# Side-chain replacements in a minibinder against a GntR-type protein

A tyrosine was the landmark of this site, its ring lying among small alanine, serine and threonine residues on a helical surface. The target was an HTH gntR-type domain-containing protein from Anaerolineae, and the sequence may represent one domain of it.

Target sequence: MISRTTLAESVASALRHAILDGAYLCGERLVELSIAQEMNVSQNTARDALRLLEQDGLVVKRARLGTYVRDYSPDEVIEIYALWAAVEDLALGWAAERITSDQIVDLNQLLHEFRDHARVDTRFQLHAVLAGAAGRTRTGELLNQLYNQVRLLENLRPPRSSTQKNEQLAVYTALVYAISARNADRAREVLYTHLIAEGETLAAFVEAGDTARA

Starting minibinder, 65 residues: MLKDLLKKLDAAFEKILKFVKEISKNDDESGEDEEILDELFDEFFDLLDEFNKLKKEDDDEDDED

The two are predicted to dock like this:
């Protein structure tokens, strides 16, 4: 494939980072003209960038109303995390067989970084290494789509307490250890249980916020 | 040698898991609990780093065939 980074792709990349970092909230309207002015590009370029983000599942175009950062109901949160858990569970089976020692070194470095800073980016980089190790194109495409959706949803989650951060670190520590030891069953159990619980906790939080507003 | 490291890793991780479960059950977020847990992670990470280093050295030797 010939690699050609267009201006629209550069704008889309910048907007993707902003959305995933929480600079734009779920359900927020994205105005093409404002984006064009802020990024110093044409309105056509901004529109093309937003189209790329729609393909990523990060925005939705509502006819006659504009483009919005995607939003999710509590039931959709449960479904997305359940789909994520299921596809990761499948991928871990292949990853445990195929992961190289260099990729395990990468996981270990990311685990150290995650312990030091507990960044959402680092968490998803760990998942990305595992998805890459699985080496399955359709699975990788699904996981990439799910990572965008889940990363956006994680902006809704209240900041984790120190105890909750340590619980999360223990999960990823167990995951990296299990993969390092080629223990696919343990890796799958640890991660699946965690991802289901993450979805349930977030959905309950979202539902409580909806009730309070109603 | 790797076998002995795995036994140490298992033991160190069990300490982490047990302690995390206890602080979660009590809803306690004290600074002392944080320091204890940090030390448990230090122990485990040191062992994990050693394990992964030795495993990579074994893989590199096999690749030189």
């Amino acid at each position: 494939m010939i690699s050609r980074t267009t201006l629209a792709e550069s704008v889309a990349s910048a907007l993707r980072h902003a959305i995933l970092d929480g600079a734009y909230l779920c359900g927020e309207r994205l105005v093409e003209l404002s984006i064009a002015q802020e990024m110093n590009v044409s309105q056509n370029t901004a529109r093309d960038a937003l189209r790329l983000l729609e393909q990523d599942g990060l925005v939705v175009k509502r006819a006659r109303l504009g483009t919005y950062v995607r939003d999710y109901s509590p039931d959709e949160v449960i479904e997305i995390y359940a789909l994520w858990a299921a596809v990761e569970d499948l991928a871990l089976g292949w990853a445990a067989e195929r992961i190289t020692s260099d990729q395990i070194v990468d996981l270990n470095q990311l685990l150290h970084e995650f312990r030091d800073h507990a960044r959402v980016d680092t968490r998803f980089q760990l998942h990305a290494v595992l998805a890459g190790a699985a080496g399955r194109t359709r699975t990788g495409e699904l996981l990439n789509q799910l990572y965008n959706q889940v990363r956006l949803l994680e902006n809704l989650r209240p900041p984790r307490s120190s105890t909750q951060k340590n619980e999360q670190l223990a999960v990823y520590t167990a995951l990296v250890y299990a993969i390092s030891a080629r223990n696919a069953d343990r890796a799958r159990e640890v991660l699946y249980t965690h991802l289901i619980a993450e979805g349930e906790t977030l959905a309950a939080f979202v539902e409580a916020g909806d009730t309070a507003r109603a | 040698m790797l076998k002995d490291l795995l036994k140490k890793l298992d033991a160190a991780f069990e300490k982490i898991l047990k302690f995390v479960k206890e602080i979660s059950k009590n809803d306690d977020e004290s600074g002392e609990d944080e320091e204890i847990l940090d030390e448990l992670f230090d122990e485990f990470f040191d062992l994990l780093d050693e394990f992964n280093k030795l495993k990579k050295e074994d893989d590199d030797e096999d690749d030189e065939d």

All structures and binding outcomes here were computed, and none was measured.

In the starting model, both binder helices met that tyrosine, target Y177. Helix 1 continued toward target T163 and E167, while helix 2 also reached target N108, H112 and R115. A script chose the replacements, and each mutant was made from and compared with the working design, the best so far. Replacements always refer to the binder.

## 1. L48H

Binder L48, in helix 2, rested against target Y177. The model predicted improved binding for L48H, which became the working design. The histidine kept that contact, added target V176 and hydrogen-bonded to target N108 and S180, although binder F45 lost touch with target T173. A ring able to both pack and hydrogen-bond probably suited this partly polar spot better than leucine.

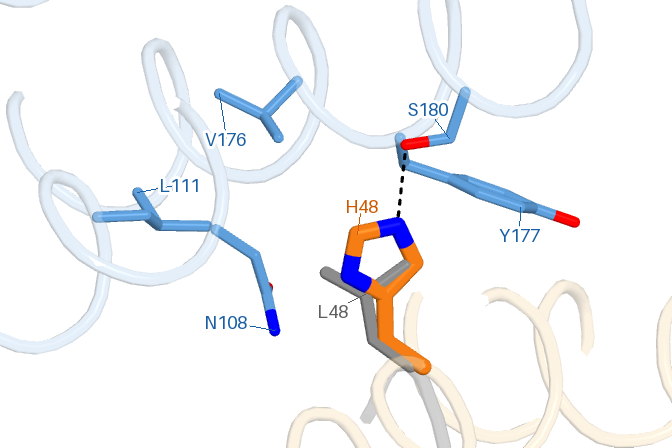
L48H beside target N108, Y177 and S180, with the old side chain gray, the new one orange and target residues blue. The close-ups each come from a single predicted structure, whose polar contacts are dashed; the text goes by what most predictions agree on, which may be fewer bonds.

## 2. D49F

Binder D49, in helix 2, hydrogen-bonded to target N108 and H112. D49F was a heavy loser in predicted binding and was discarded. The phenylalanine found no stable partner, and binder H48 lost its bond to target S180. The likely cost was exchanging a hydrogen-bond acceptor for a bulky nonpolar ring beside polar side chains.

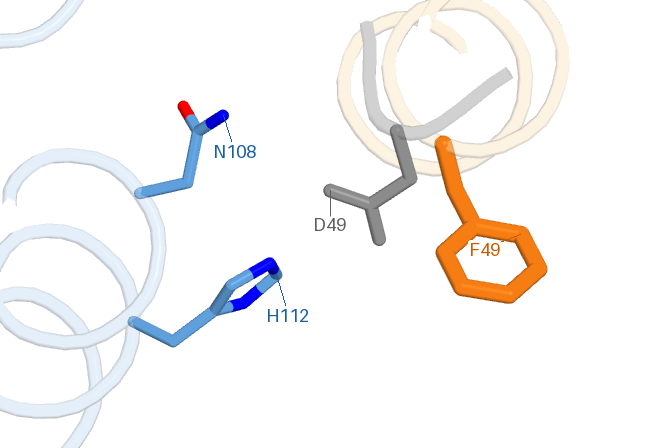
D49F with target N108 and H112.

## 3. S24A, F41Y and K55I

Binder S24, in helix 1, hydrogen-bonded to target E167. In helix 2, F41 lay against target L169 and A170, and K55 had no persistent contact. The mutant was expected to bind more strongly than the working design, and all three replacements were carried forward.

Binder Y41 packed against target R115, L169 and T173 and hydrogen-bonded to the A170 backbone. Binder A24 only grazed target T163 and E167, as I55 did target S101 and S180. Nearby, binder V20 gained contact with target N166, while binder E34 lost its bond to it. The tyrosine's backbone bond offered a plausible explanation, but no replacement was tested alone.

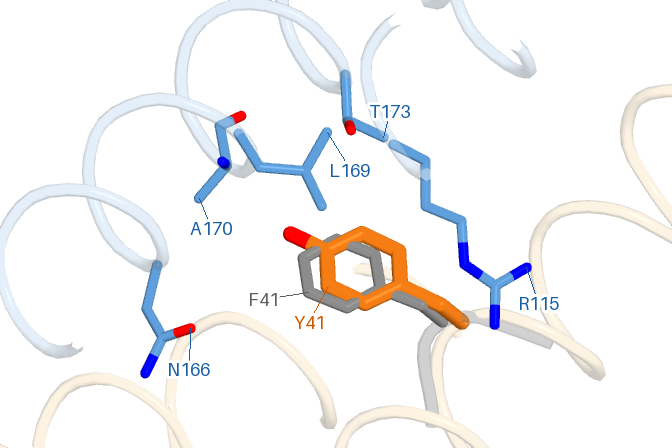
F41Y with target R115, L169, A170 and T173.

## 4. L9Y

Binder L9, in helix 1, leaned on target Y177. The calculation gave much weaker binding for L9Y, and leucine was retained. No reliable bound arrangement emerged, so new contacts could not be assigned. The larger, more polar ring may have fitted poorly where the binder helices met Y177.

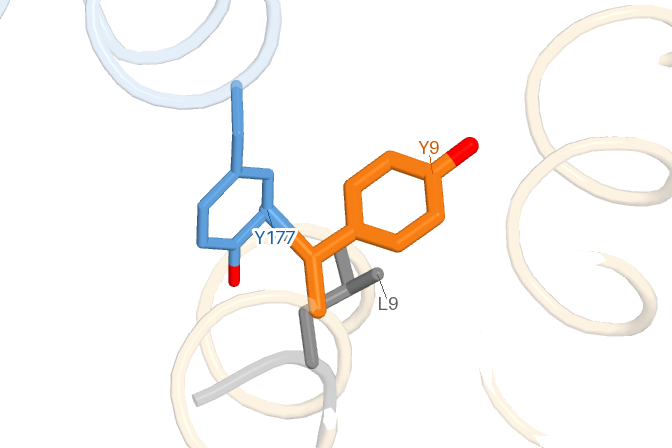
L9Y with target Y177.

## 5. L17M

Binder L17, in helix 1, lightly brushed target A170 and R186. L17M proved about neutral for predicted binding and was not adopted. Methionine also only skimmed A170, suggesting that either hydrophobic side chain could serve at this marginal position.

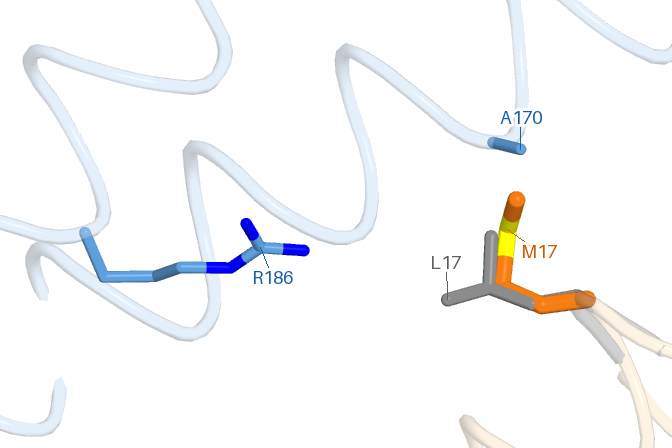
L17M with target A170 and R186.

## 6. L9F, A24K and F45N

In helix 1, binder L9 contacted target Y177, and A24 sat just within reach of target T163 and E167. Binder F45, in helix 2, packed against target L111, H112 and R115. The mutant was expected to bind far more weakly and was rejected. Its placement on the target was uncertain. Asparagine would have covered much less of that patch than phenylalanine, though the other replacements may also have contributed.

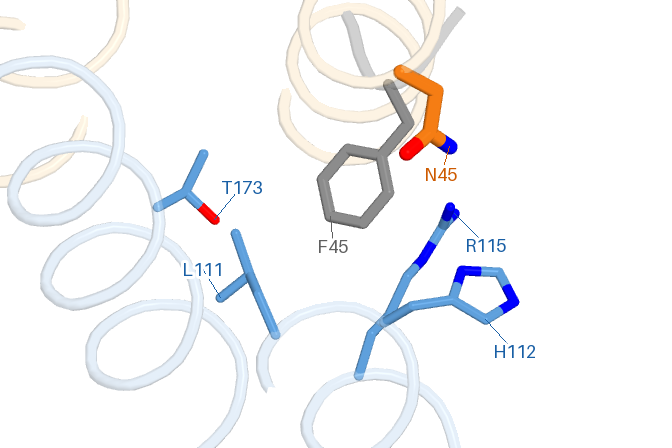
F45N with target L111, H112 and R115.

## 7. I23L, L37M and F45A

Binder I23, in helix 1, grazed target N166. In helix 2, L37 packed against N166, and F45 covered target L111, H112 and R115. Modelled binding was severely impaired, leaving the working design unchanged. No credible complex was obtained. Removing the ring at position 45 was the most drastic chemical change, but its effect could not be separated from the conservative replacements.

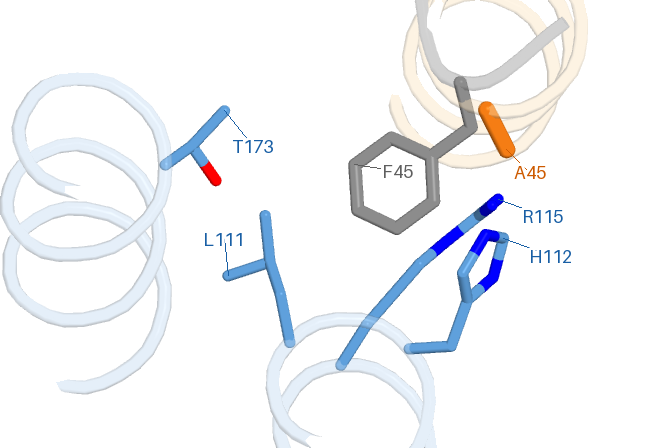
F45A, overlaid on the earlier design's pose, with target L111, H112 and R115.

## 8. F44L, F45L and D49N

Along helix 2, binder F44 contacted target T173 and Y177, F45 contacted target L111, H112 and R115, and D49 bonded to target N108 and H112. This combination lost badly in predicted binding and was dropped. The model could not place it with confidence. Although each replacement kept a broadly similar character, together they removed two aromatic rings and a charge, perhaps loosening the middle of the interface.

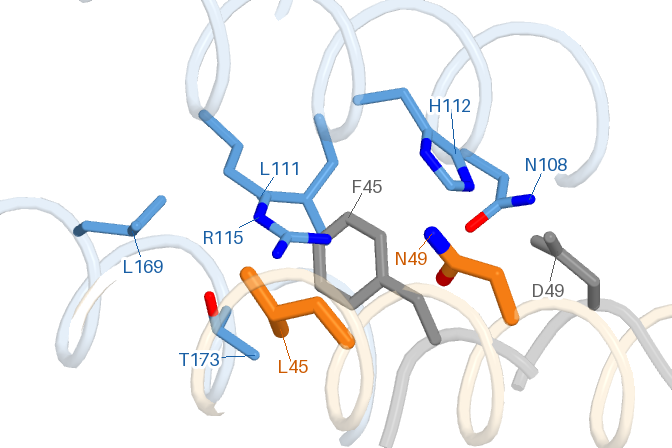
F45L and D49N, overlaid on the earlier design's pose, with target N108, L111, H112 and R115.

## 9. A24K, E29N and D42E

Binder A24, in helix 1, lay at the fringe of target T163 and E167. Loop residue E29 touched target S162, and D42, in helix 2, formed a salt bridge with target R115. Much weaker binding was expected of this mutant, which was set aside.

Binder K24 packed against T163 and formed a salt bridge with E167, and N29 still touched S162, but E42 scarcely reached R115. Glutamate's extra methylene may have misplaced the charge. Whichever replacement was responsible, the new salt bridge did not compensate.

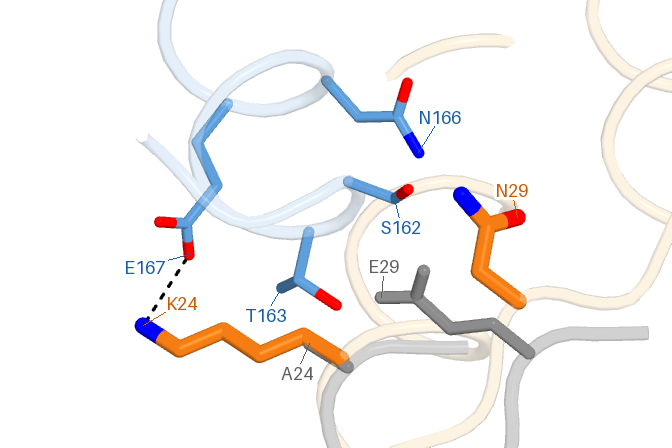
E29N and A24K with target S162, T163, N166 and E167.

## 10. L9A, D10L and F13M

In helix 1, binder L9 and D10 both packed against target Y177, with D10 also hydrogen-bonding to it. Binder F13 lay over target A170, T173 and A174. The model returned a large loss of binding, and the mutant was not kept. Its bound position remained unresolved. Reduced packing and a missing hydrogen bond at Y177 were plausible causes, though the individual effects were unknown.

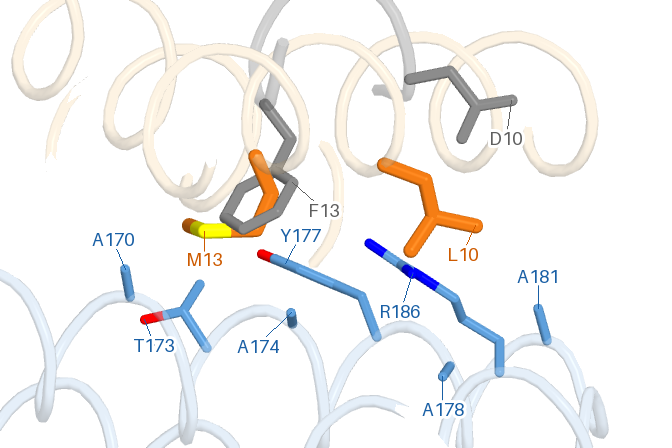
F13M and D10L with target A170, T173, A174 and Y177.

## 11. L9R, L37M and D49F

Binder L9, in helix 1, touched target Y177. In helix 2, L37 touched target N166, and D49 bonded to target N108 and H112. The set was a major loser for computed binding and was discarded. It yielded no trustworthy pose. D49F had been damaging alone in mutant 2 and might have sufficed, while arginine introduced charge at a packing position.

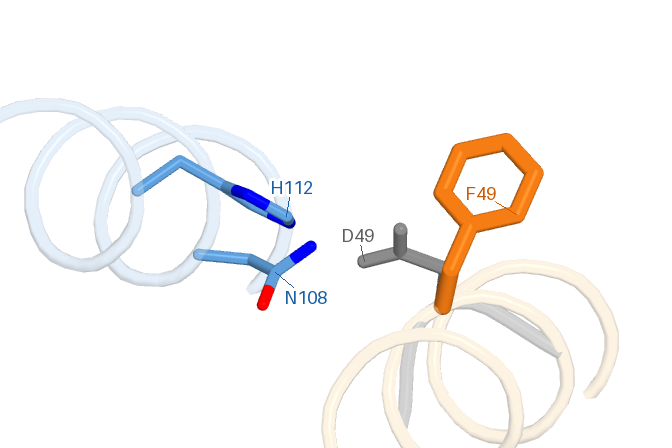
D49F, overlaid on the earlier design's pose, with target N108 and H112.

## 12. Y41L, F45D and K56N

In helix 2, binder Y41 packed against target R115, L169 and T173 and bonded to the A170 backbone. Binder F45 covered target L111, H112 and R115, and K56 paired with target D102. The mutant was expected to bind far less well and was rejected. No dependable arrangement was found. Losing both rings, the tyrosine hydroxyl and the lysine charge gave several possible causes, which could not be distinguished.

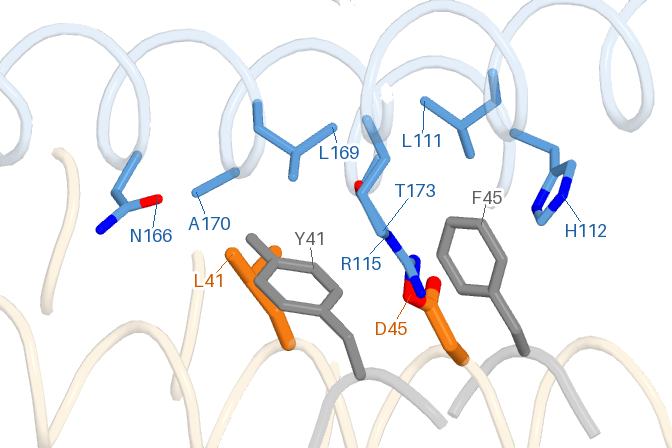
Y41L and F45D with target L111, H112, R115, L169, A170 and T173.

## 13. D49F

Binder D49 still hydrogen-bonded to target N108 and H112 in the working design, which now included the replacements from mutant 3. The prediction for D49F was sharply impaired binding, and aspartate stayed. This time even the pose was uncertain. A large loss in both backgrounds supported the inference that these target residues favored a polar partner.

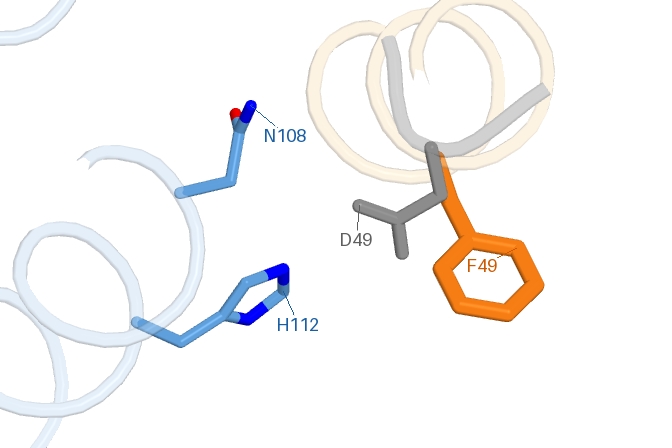
D49F with target N108 and H112.

## 14. F13M

Binder F13, in helix 1, spanned target A170, T173 and A174. F13M was a winner for predicted binding and entered the working design. Methionine kept T173 and A174, gave up A170 and reached target Y177. Its flexible chain probably followed this surface better than a rigid ring. The result also suggested that the loss in mutant 10 arose from L9A, D10L or the combination.

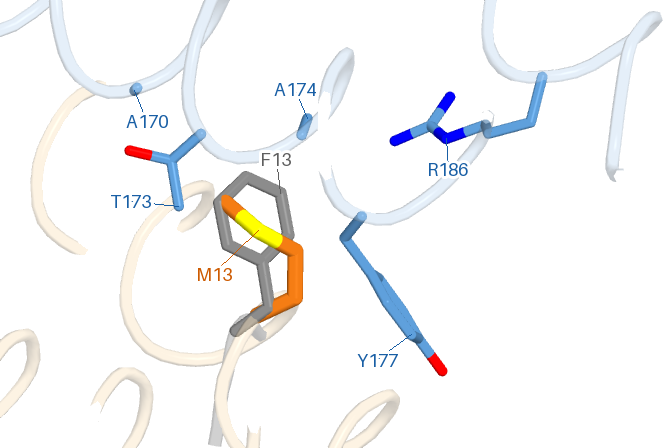
F13M with target A170, T173, A174 and Y177.

## 15. M13W, E34T and D42G

Binder M13, in helix 1, packed against target T173, A174 and Y177. In helix 2, E34 had no lasting contact, and D42 paired with target R115. The mutant was expected to fall far below the working design in binding and was dropped. It could not be positioned reliably. Tryptophan may have been too bulky, while glycine removed the charge facing R115 and could have destabilized the helix; neither was tested alone.

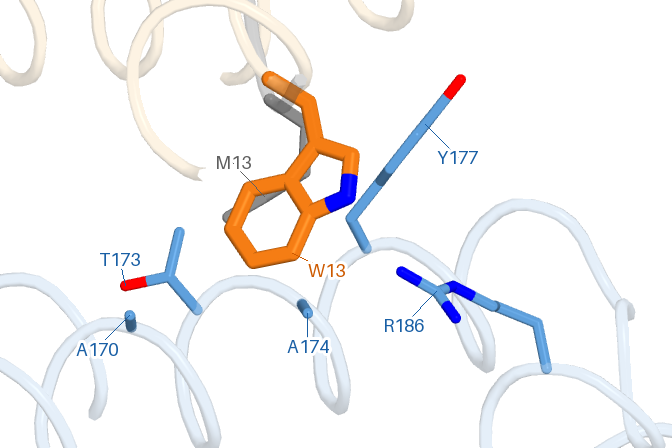
M13W, overlaid on the earlier design's pose, with target T173, A174 and Y177.

## 16. K56Y

Binder K56, late in helix 2, formed a salt bridge with target D102. Computed binding was essentially unaltered by K56Y, so lysine remained. The tyrosine packed against target I104 and both packed against and hydrogen-bonded to target S101, S180 and R182. Binder H48 and N52 gained bonds to S180, but binder I55 and D59 lost packing against S101. The gains may simply have balanced these losses and the missing salt bridge.

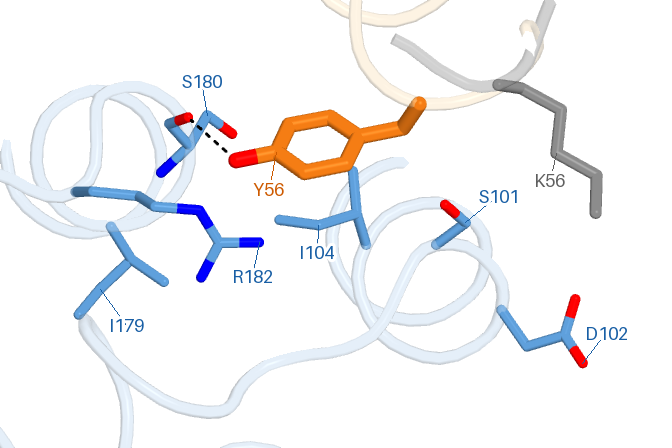
K56Y with target S101, D102, I104, S180 and R182.

## 17. F45Y

Binder F45, in helix 2, rested on target L111, H112 and R115. F45Y was a substantial loser in predicted binding and was not retained. The tyrosine contacted and hydrogen-bonded to R115 but left L111 and H112. Binder D38 lost its salt bridge and backbone bond to R115, and binder D49 its bond to target N108. A new salt bridge from binder E14 to target R186 did not compensate. The added hydroxyl probably displaced the ring and disturbed the neighboring polar network.

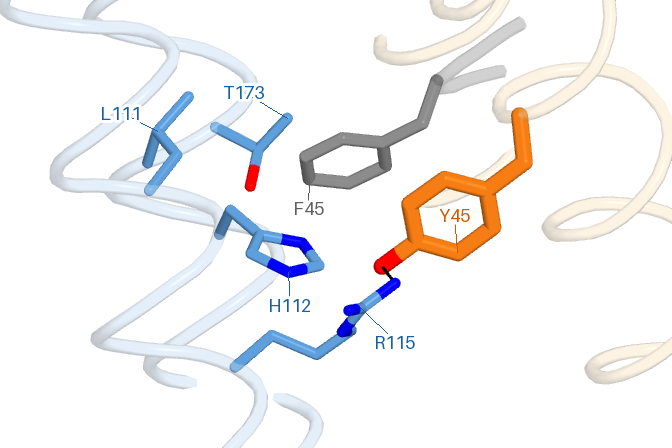
F45Y with target L111, H112 and R115.

## The final design

The best design overall was mutant 14, carrying F13M, S24A, F41Y, L48H and K55I. It was predicted to bind far better than the starting design, with a confidently modelled interface.

Final sequence: MLKDLLKKLDAAMEKILKFVKEIAKNDDESGEDEEILDELYDEFFDLHDEFNKLIKEDDDEDDED

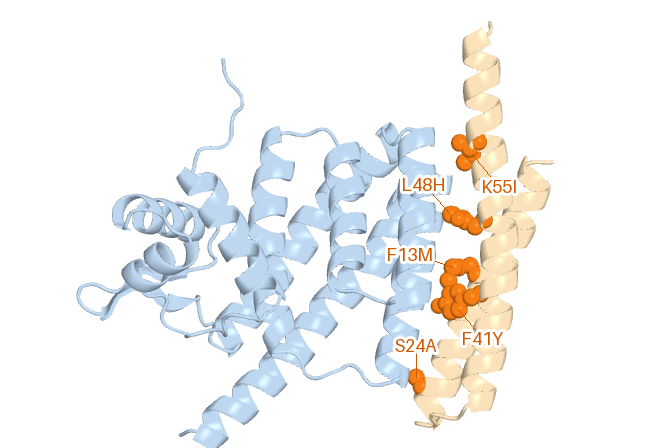
The final complex, with the target pale blue, the binder pale orange and side chains differing from the start as orange spheres.

## What the target favored

The predictions favored enclosing target Y177 with binder L6, L9, D10, M13, F44 and H48. Single replacements supported leucine over tyrosine at position 9, flexible methionine over phenylalanine at 13, and histidine at 48, where it could both pack and bond to target N108. Binder Y41 packed between target R115, L169 and T173 and bonded to the A170 backbone, although its benefit was never isolated.

Along helix 2, the predictions favored phenylalanine at 45 against target L111, H112 and R115, and aspartate at 49 for target N108 and H112. Binder D38 and D42 supplied negative charge to R115, and both mutants that altered D42 fared poorly, albeit with other replacements present. Positions 17 and 56 tolerated the alternatives tried.

The clearest things to avoid were tyrosine at 9 or 45 and phenylalanine at 49. Smaller residues at 45 were also suspect, though tested only in combination. New contacts brought no predicted benefit when they came with disruption of the existing network around target R115 and N108.